Substitutions in a nanobody against a YhcH/YjgK/YiaL family protein

The surface covered by the nanobody on its target, a YhcH/YjgK/YiaL family protein from Eubacteriales, was built mostly of strands and loops, with a short helical stretch. Aromatic and aliphatic side chains lay there among acidic residues and a few lysines, so both nonpolar packing and charge pairing were available to a binder. All structures and effects described here were computed by a structure prediction model, and none has been confirmed by experiment. Residues are numbered sequentially along each chain, not by an antibody scheme.

Target sequence: MIFGNLMNLESYDYLPKLVKEALLHAKNNKVIEFELGTHEIKGEELFFNRVDYTTKNKEERFWEGHKKYIDVHVVFSGKERIDLNFKENLKFKEFIEKDDFLSFDGNENSTVILEAGDFLICYPEDIHMTCLKADNESSDIKKAIYKVIL

Starting nanobody sequence: QVQLQESGGGLVQAGGSLKLSCTASGLTIKGLNMGWFRQIARKKREFVASIRRRDGSTNYLDSVKGRFIISRDDAKNTLYLQMNSLKPEDTAVYYCAAGVYGGPESSELRYEYWGQGTQVTVSS

Computed backbone of the complex, before any changes:
């Protein structure tokens, strides 16, 4: 997992080509203004979901992981907490292949808070719980979730 | 700004049919997982049907399987639920839902966007 900011992309030249393309797309386009839903950049190899949501309590959220895609979460507005752990530290529940979705039970071992211009990269072993309140108040989030094929 | 608007509900006799529609605005449904849920009076909201974003595969609550057909028209930005052979126990408020996450299709947590619901009443 890699937590960073779009203003410092030169520090991330070592990343896979399509991951760098996702970050550059987020930096160089007004993605916050894109219509909600799925937008293809390179067919199924690189696309993103433009989403708006309101942060929730942990009890209302779920752990997720993926096998086919790297997740690149980019926040454009609001404050989002994302809880993290490694796949080996969580109890595996099921794999839903059609959705590239793995579910887990357990507790976080780390947490990041994303604000405007921040990103989080989750590889297949980086299990994450998104859309969490960063404090006692909910936040309205405007974000993109890029999917980069492995 | 996002709105999912259900229509096509109403009163119908047992054995009859209804077709529900859900039209999205502020949201393009192409590439989203879509679903129908219902709330029977004094009960928790339950899963009815879903259609996956990628391959269009469908899933149904066992008690409606074979009677209900979920479909989508991405060009019209509209989700449908064809309800056939309706029974009094199908009486409920039906909700349209949309989301981007994977997960169990029956989980409400999979869906970020919800309609306000449309009433379906099946008389005996």
């Amino acid at each position: 997992m890699i937590f960073g900011n779009l203003m410092n992309l030169e520090s991330y030249d070592y990343l896979p080509k399509l991951v760098k393309e996702a970050l550059l797309h987020a930096k160089n386009n007004k993605v916050i203004e894109f219509e909600l839903g799925t937008h293809e950049i390179k067919g199924e190899e690189l696309f993103f979901n433009r989403v708006d949501y309101t942060t929730k309590n942990k009890e209302e959220r779920f752990w997720e992981g993926h096998k086919k895609y790297i997740d690149v979460h980019v926040v454009f507005s609001g404050k989002e907490r994302i809880d993290l752990n490694f796949k080996e530290n969580l109890k595996f529940k099921e794999f839903i292949e059609k959705d590239d979705f793995l579910s887990f039970d357990g507790n976080e071992n780390s947490t990041v808070i994303l604000e405007a211009g921040d990103f989080l990269i989750c590889y297949p072993e980086d299990i994450h719980m998104t859309c969490l309140k960063a404090d006692n108040e909910s936040s309205d989030i405007k974000k993109a979730i890029y999917k980069v094929i492995l | 700004q996002v709105q999912l608007q259900e229509s096509g509900g109403g009163l119908v006799q047992a054995g009859g049919s209804l077709k529900l529609s859900c039209t999205a605005s502020g949201l393009t449904i192409k590439g989203l997982n879509m679903g129908w849920f219902r709330q029977i009076a004094r009960k928790k909201r339950e899963f009815v049907a879903s259609i996956r974003r990628r391959d269009g595969s469908t899933n149904y609550l066992d008690s409606v399987k074979g009677r209900f057909i979920i479909s989508r028209d991405d060009a019209k930005n509209t989700l449908y639920l064809q309800m056939n052979s309706l029974k009094p126990e199908d009486t409920a408020v039906y909700y349209c839902a949309a989301g981007v996450y994977g997960g169990p299709e029956s989980s409400e947590l999979r869906y970020e966007y919800w309609g306000q619901g449309t009433q379906v009443t099946v008389s005996s």

In the starting model, the first binding loop (CDR1) lay near target Glu35, Leu36 and Thr38. In the second (CDR2), binder Arg52 formed a salt bridge with target Asp99. The third and longest (CDR3) placed Val100 on target Asn49 and Val51, Tyr101 near target Tyr53 and Phe62, and Arg110 in a salt bridge with Asp99. This design was the first reference.

The first mutant carried two substitutions, Asp55 to Glu in CDR2 and Leu109 to Tyr in CDR3. Asp55 had only grazed target Lys98, while Leu109 had packed against target Glu60 and Phe62. The mutant came out behind in the prediction, and the reference was kept. Neither new side chain was placed with confidence, so the contacts offered no firm explanation. A larger, more polar residue may have suited the spot beside Phe62 less well than leucine, but the two changes were not separated.

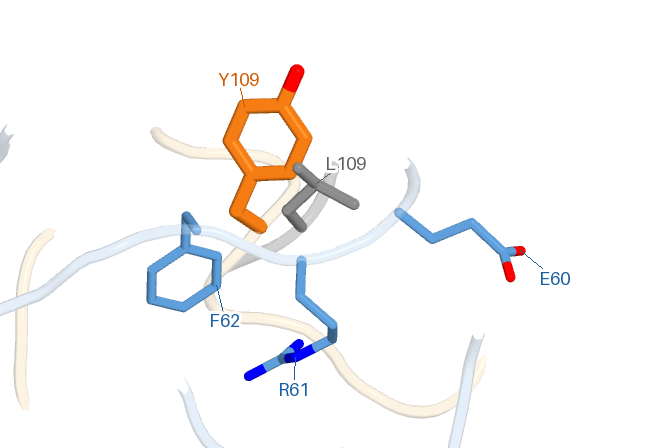
Close-up of Leu109 to Tyr, with the old side chain in gray, the new one in orange and target residues Glu60, Arg61 and Phe62 in blue. Dashes in these pictures mark polar contacts in a single prediction; some don't hold up in repeat predictions, and the text doesn't count them.

The next mutant changed Thr28 to His in CDR1, where the threonine had hydrogen-bonded to target Glu35. The substitution was predicted to be neutral, and the reference stayed as it was. Histidine kept a hydrogen bond to Glu35, which probably accounts for the small effect. Binder Pro104 also gained packing on target Phe101, with no evident benefit.

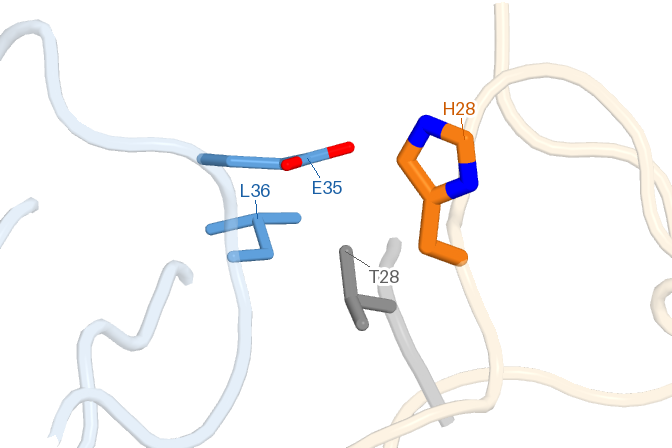
Close-up of Thr28 to His beside target residues Glu35 and Leu36.

Arg54 to Tyr in CDR2 was then combined with Tyr113 to Asp near the end of CDR3. Arg54 had made only slight contact with target Glu44, Phe47, Tyr69 and Lys98. Tyr113 had packed on target Leu36 and used its side chain to hydrogen-bond to the backbone of target Asp52. The pair was expected to make a weaker binder and was not carried forward. Neither replacement had a reliable position in the model. Aspartate lacks the aromatic ring that had covered Leu36, a plausible source of loss, although the share due to Arg54 remained unknown.

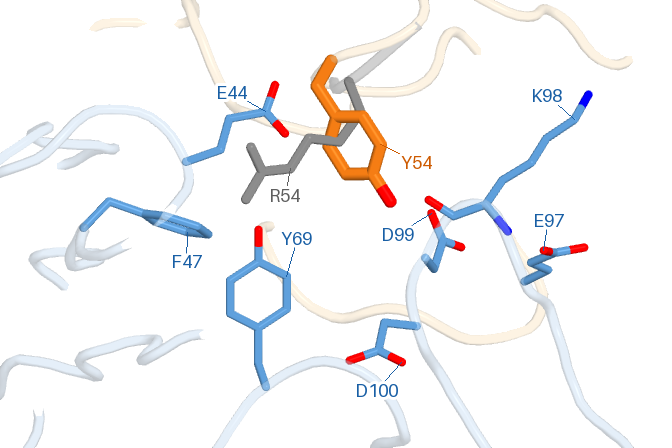
Close-up of Arg54 to Tyr, the mutant laid onto the earlier design's pose, with target residues Glu44, Phe47, Tyr69, Glu97, Lys98, Asp99 and Asp100.

Tyr101 to Phe was tested alone in CDR3. The tyrosine had hydrogen-bonded to target Tyr53 and packed on Tyr53, Phe62 and Ile145. Predicted binding was stronger, and the mutant became the new reference. Phenylalanine still packed on Tyr53 and Phe62, but the hydrogen bond was gone, as was the listed packing on Ile145. The likely reason is that a purely nonpolar ring was easier to bury among these residues than one bearing a hydroxyl.

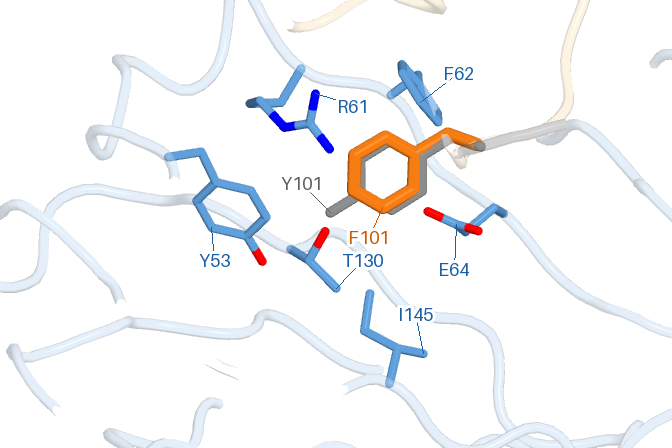
Close-up of Tyr101 to Phe with target residues Tyr53, Arg61, Phe62, Glu64, Thr130 and Ile145.

On this reference, Gly103 was replaced by Leu. The glycine, in CDR3, had touched target Ile96, Asp99 and Phe101 only lightly. The result was a predicted loss, and Gly103 was retained. The leucine was not confidently placed, so the contacts did not show why. A bulkier side chain may simply have been hard to fit into the loop as it then stood.

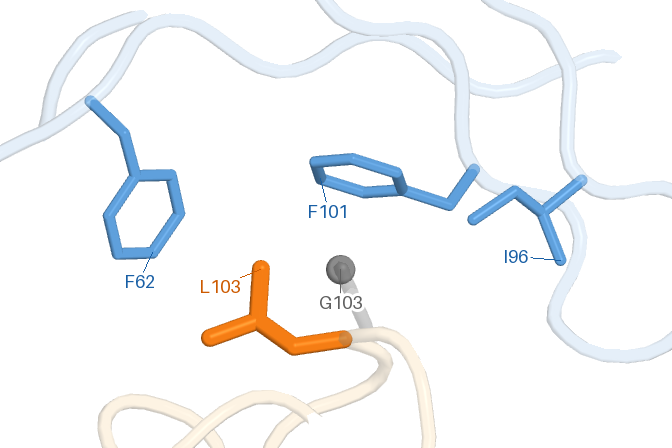
Close-up of Gly103 to Leu with target residues Phe62, Ile96 and Phe101.

The same Gly103 to Leu substitution was next paired with Arg52 to Thr in CDR2. Arg52 had formed a salt bridge with target Asp99 and packed on target Lys98, despite sharing its positive charge. This mutant fell far behind the reference and was set aside. Again, neither new residue had a dependable pose. Because Leu103 alone had cost less against the same reference, losing the arginine appeared to add to the damage, probably because threonine carries no charge to pair with Asp99.

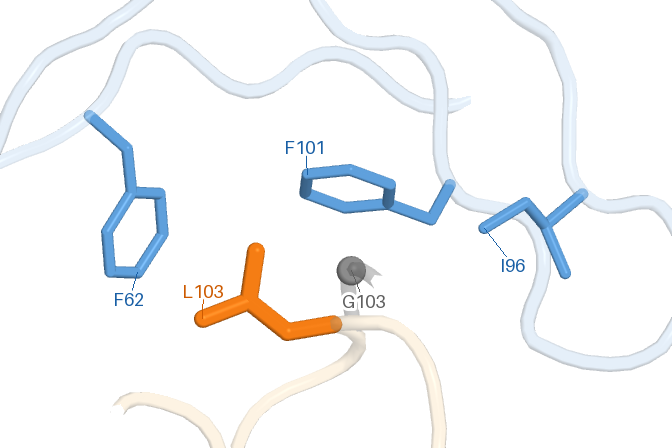
Close-up of Gly103 to Leu, from the mutant that also carried Arg52 to Thr, with target residues Phe62, Ile96 and Phe101.

Gly103 to Leu appeared once more, now with Glu112 to Leu in CDR3. Gly103 had made the same light contacts as before, and Glu112 had only brushed target Tyr53. The double mutant was predicted to be much the stronger binder, and both leucines were carried into the new reference. Leu103 now packed on target Phe62 and Phe101, and Leu112 on target Val51 and Tyr53. Exchanging a charged residue for a nonpolar one beside Val51 probably helped. Since Leu103 had been unfavorable alone and Leu112 was not tested by itself, the gain could belong to Leu112 or to the combination.

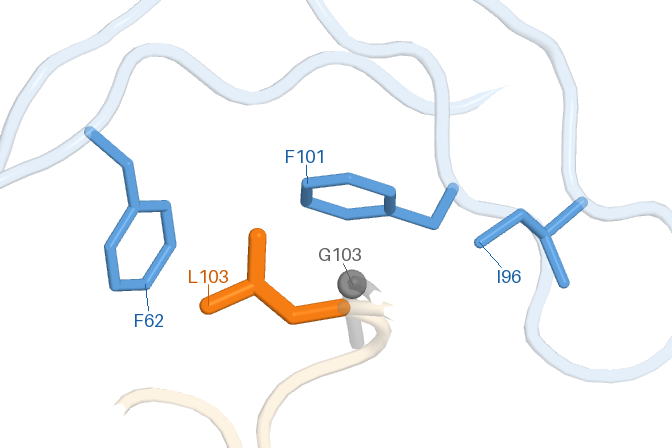
Close-up of Gly103 to Leu, from the mutant that also carried Glu112 to Leu, with target residues Phe62, Ile96 and Phe101.

Leu27 to Ile followed in CDR1. Leu27 had packed on target Leu36, and its backbone had hydrogen-bonded to target Glu35. The mutant came out behind, leaving the reference unchanged. Isoleucine kept the packing on Leu36, but the backbone hydrogen bond was no longer seen. Its loss may explain the result, as the two side chains are equally nonpolar.

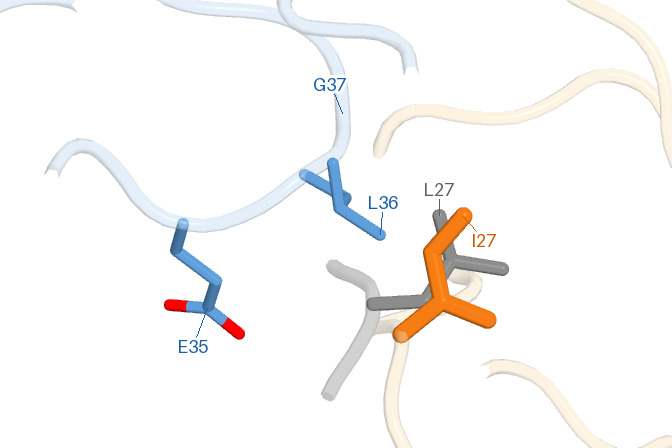
Close-up of Leu27 to Ile with target residues Glu35, Leu36 and Gly37.

Gly26 to Arg in CDR1 was combined with Leu112 to Pro in CDR3. Gly26 had lain lightly against target Glu35 and Leu36, whereas Leu112 had packed on target Val51 and Tyr53. A large predicted loss followed, and neither change was kept. The nanobody shifted on the target, and neither new side chain held a steady contact. Binder Phe101 gained packing on target Phe47 and Asp99, but contacts from Val2, Thr28 and Gly31 to the target's Leu36 and Thr38 disappeared. Proline's rigidity may have disturbed the loop, though the arginine could have contributed too.

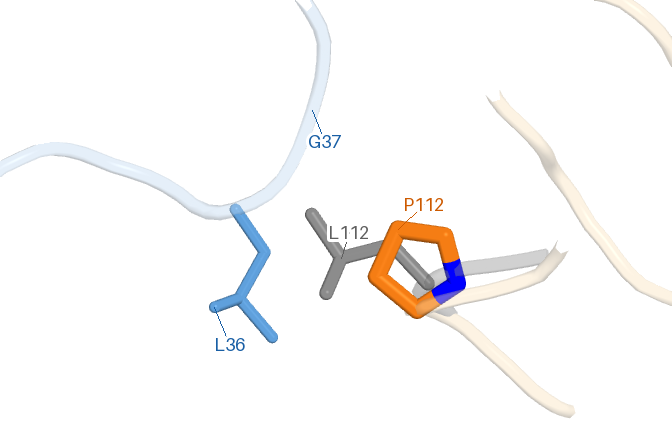
Close-up of Leu112 to Pro, the old binder laid onto the new pose, with target residues Leu36 and Gly37.

The following mutant joined Arg52 to Asn in CDR2 with Gly102 to Asp in CDR3. Arg52 had kept its salt bridge with target Asp99 and its packing on Lys98, while Gly102 had just touched target Ile96, Asp99 and Phe101. Predicted binding was far weaker, so the reference stood. Asn52 hydrogen-bonded to Asp99, and binder Glu105 gained a salt bridge with Lys98. However, Asp102 sat against Asp99, where two negative charges would be expected to repel each other.

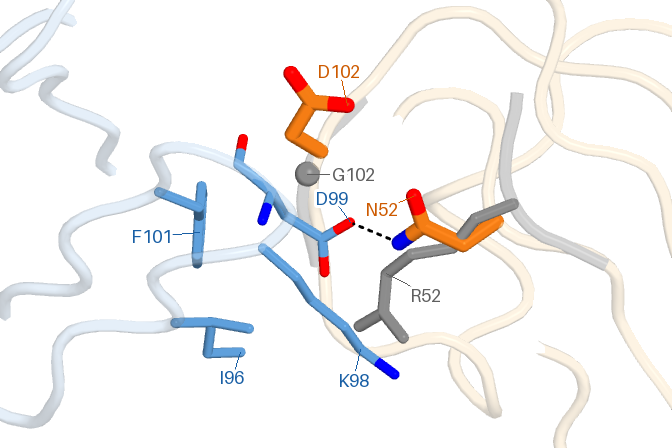
Close-up of Arg52 to Asn and Gly102 to Asp with target residues Ile96, Lys98, Asp99 and Phe101.

Gly102 to Asp was tried again, this time with Thr28 to Lys in CDR1. Gly102 had the same slight contacts, and Thr28 had hydrogen-bonded to target Glu35 while its backbone bonded to that of target Leu36. This pair, too, was predicted to be strongly deleterious and was dropped. Lys28 packed on Glu35 and kept the backbone bond, and Pro104 gained packing on target Phe101. Asp102 again lay on Asp99, so charge repulsion was once more the likeliest cause, although the effect of Lys28 was not isolated.

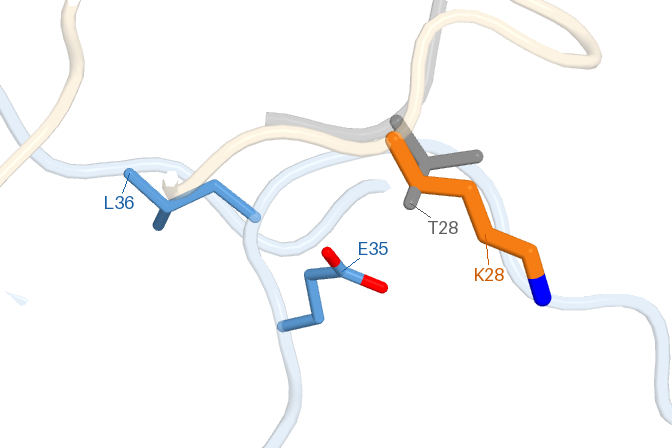
Close-up of Thr28 to Lys, from the mutant that also carried Gly102 to Asp, with target residues Glu35 and Leu36.

Pro104 to Thr altered the part of CDR3 that had packed on target Ile96. The outcome was a predicted loss, and proline stayed in the reference. Threonine hydrogen-bonded to target Glu94, and binder Arg52 gained packing on Asp99, but the contact with Ile96 was lost. The new polar bond apparently did not repay the lost nonpolar packing.

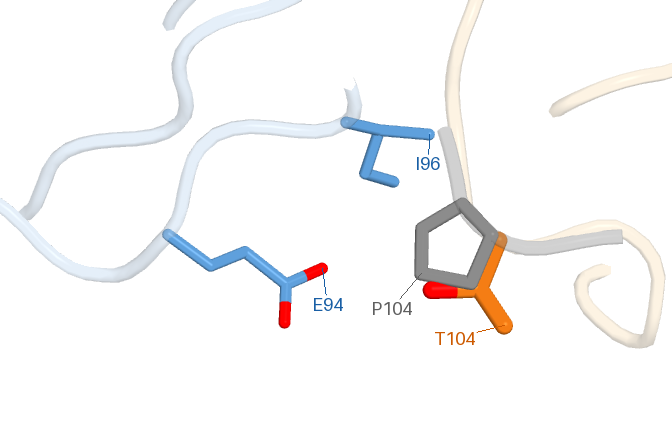
Close-up of Pro104 to Thr with target residues Glu94 and Ile96.

Leu103 to Phe was introduced with Tyr113 to Ser, both in CDR3. Leu103 had packed on target Phe62 and Phe101, and the Tyr113 side chain had hydrogen-bonded to the backbone of target Asp52. The mutant came out far behind, and the reference was unaltered. The pose moved: Phe103 kept Phe62 but not Phe101, Ser113 found no lasting partner, and CDR1 lost its contacts with target Leu36. Serine was probably too small to replace the tyrosine, but the part played by Phe103 could not be told apart.

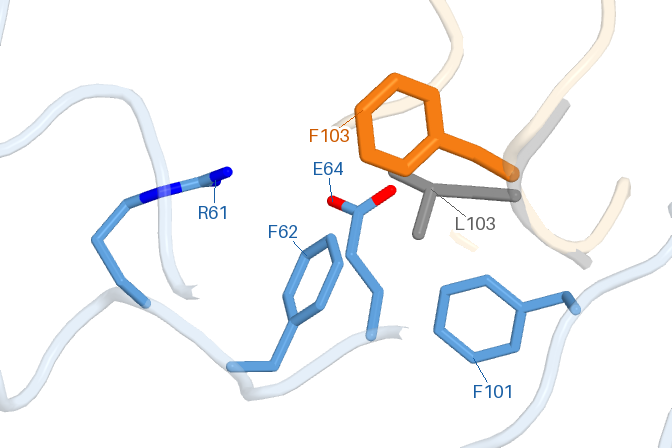
Close-up of Leu103 to Phe, the old binder laid onto the new pose, with target residues Arg61, Phe62, Glu64 and Phe101.

Gly102 was then changed to Phe on its own, again from a glycine that had scarcely touched target Ile96, Asp99 and Phe101. It was expected to be a much weaker binder and was not adopted. This was surprising from the contacts alone, since Phe102 packed on target Phe47, His66, Tyr69, Asp99, Asp100 and Lys147. Yet binder Phe101 lost its packing on Phe62, and Thr28 lost its backbone bond with Leu36. The large ring may have crowded out better contacts.

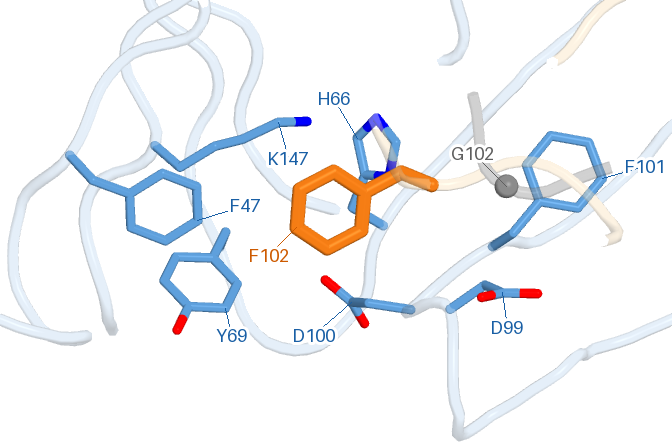
Close-up of Gly102 to Phe with target residues Phe47, His66, Tyr69, Asp99, Asp100, Phe101 and Lys147.

Two neighbors in CDR3 changed together in the next mutant, Val100 to Ser and Phe101 to Tyr. Val100 had packed on target Asn49 and Val51, and Phe101 on target Phe62. The prediction was a large loss, and the reference held. No confident position emerged for either residue. Both changes added a hydroxyl in a largely nonpolar area, which may have been unfavorable, but their effects could not be divided.

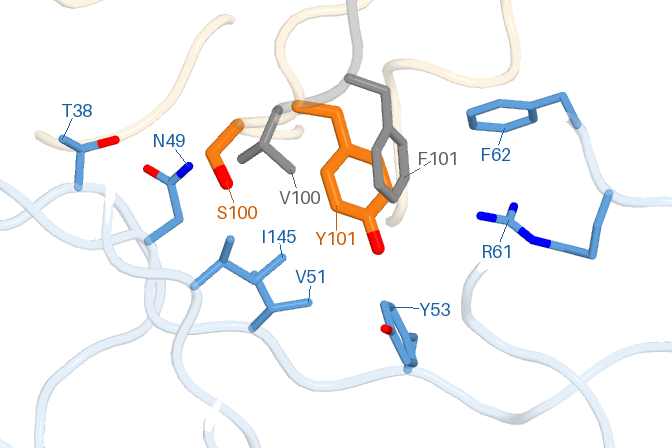
Close-up of Phe101 to Tyr and Val100 to Ser with target residues Thr38, Asn49, Val51, Tyr53, Arg61, Phe62 and Ile145.

Ser57 to Gly in CDR2 was combined with Leu103 to Ile in CDR3. Ser57 had merely skimmed target Lys98, and Leu103 had packed on target Phe62 and Phe101. This mutant was predicted to be deleterious, and the reference did not change. Ile103 preserved both contacts, but the pose shifted. Binder Arg53 gained a salt bridge with target Glu40, while Val2 and Thr28 lost contact with Leu36, and Arg52 no longer packed on Lys98. These mixed changes did not clearly explain the loss.

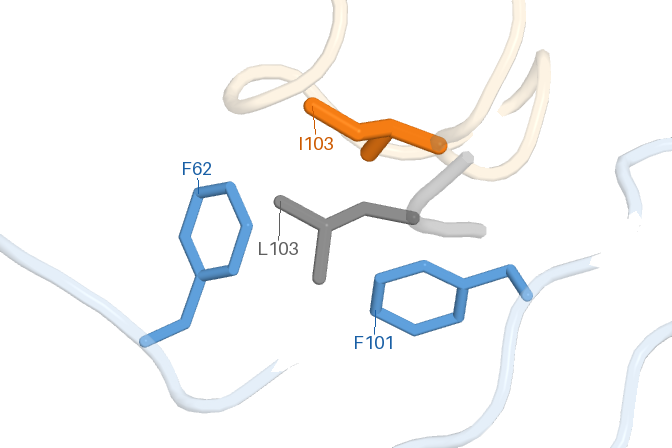
Close-up of Leu103 to Ile with target residues Phe62 and Phe101.

Gly26 to Trp in CDR1 was paired with Arg53 to Met in CDR2. Gly26 had rested lightly near target Glu35 and Leu36, and Arg53 near target Phe47. The mutant was far behind in the prediction and was discarded. Met53 packed on target Thr38, but Trp26 settled on nothing. A bulky, nonpolar side chain without a stable partner was probably a burden, though the loss of Arg53 may also have counted.

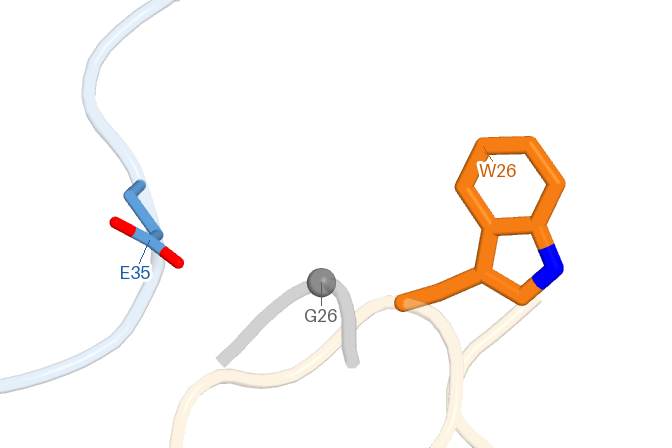
Close-up of Gly26 to Trp with target residue Glu35.

Leu32 to Phe in CDR1 and Val100 to Ile in CDR3 were introduced together. Leu32 had barely met target Gly37 and Thr38, and Val100 had packed on target Asn49 and Val51. A predicted gain resulted, and both substitutions entered the reference. Phe32 packed on Leu36 and Gly37, while Ile100 kept its contacts with Asn49 and Val51. The pose shifted, with Val2 and Leu27 leaving Leu36 and Arg53 reaching Thr38. Larger nonpolar side chains probably filled these sites better, although neither was tested alone.

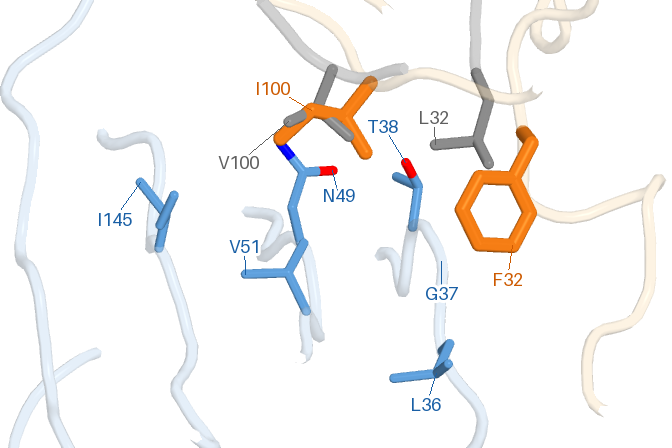
Close-up of Val100 to Ile and Leu32 to Phe with target residues Leu36, Gly37, Thr38, Asn49, Val51 and Ile145.

This last mutant was the best design overall, and it was predicted to bind far more strongly than the starting nanobody. It carried Leu32 to Phe, Val100 to Ile, Tyr101 to Phe, Gly103 to Leu and Glu112 to Leu.

Final nanobody sequence: QVQLQESGGGLVQAGGSLKLSCTASGLTIKGFNMGWFRQIARKKREFVASIRRRDGSTNYLDSVKGRFIISRDDAKNTLYLQMNSLKPEDTAVYYCAAGIFGLPESSELRYLYWGQGTQVTVSS

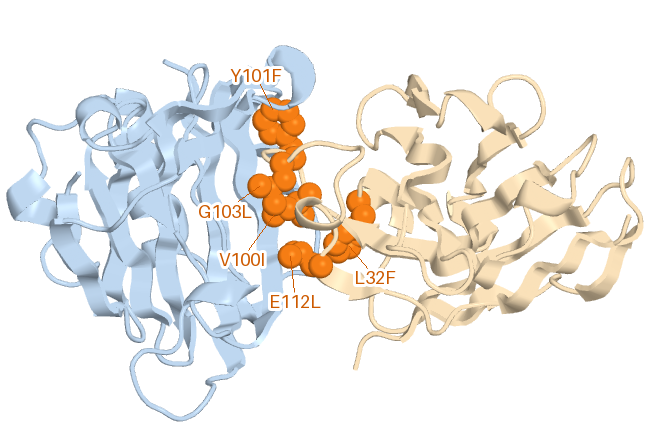
The whole final complex, with the target in pale blue, the binder in pale orange and the side chains that differ from the start as orange spheres.

Taken together, the predictions favored a nonpolar CDR3 ringed by well-placed charges. At position 101 they favored phenylalanine over tyrosine, and in the final model it packed on target Phe47 and Tyr69. Aliphatic residues were favored at 100, beside Asn49 and Val51, and at 112, beside Val51. Leucine at 103 served Phe62 and Phe101, but only once position 112 was also leucine. Proline was preferred to threonine at 104, against Ile96. At 32, phenylalanine covering Leu36 and Gly37 appeared useful, though it was tested only alongside Ile100.

Charge mattered around target Asp99. The predictions favored keeping Arg52, and the final model also paired Arg110 with Asp99, Glu105 with Lys98, Arg53 with Glu40 and Arg54 with Glu44. Tyr113, bonded to the backbone of Asp52, appeared worth keeping, since both mutants lacking it lost ground, each with a second change present. Position 28 tolerated histidine, which preserved the bond to Glu35.

The clearest thing to avoid was filling position 102: phenylalanine alone was strongly unfavorable there, and aspartate, facing Asp99, did badly in both pairings. Large residues at 26 and proline at 112 also looked unpromising, with less certainty because they were never tested singly. Finally, additional contacts did not guarantee a better prediction; they had to be gained without displacing those already holding the interface together.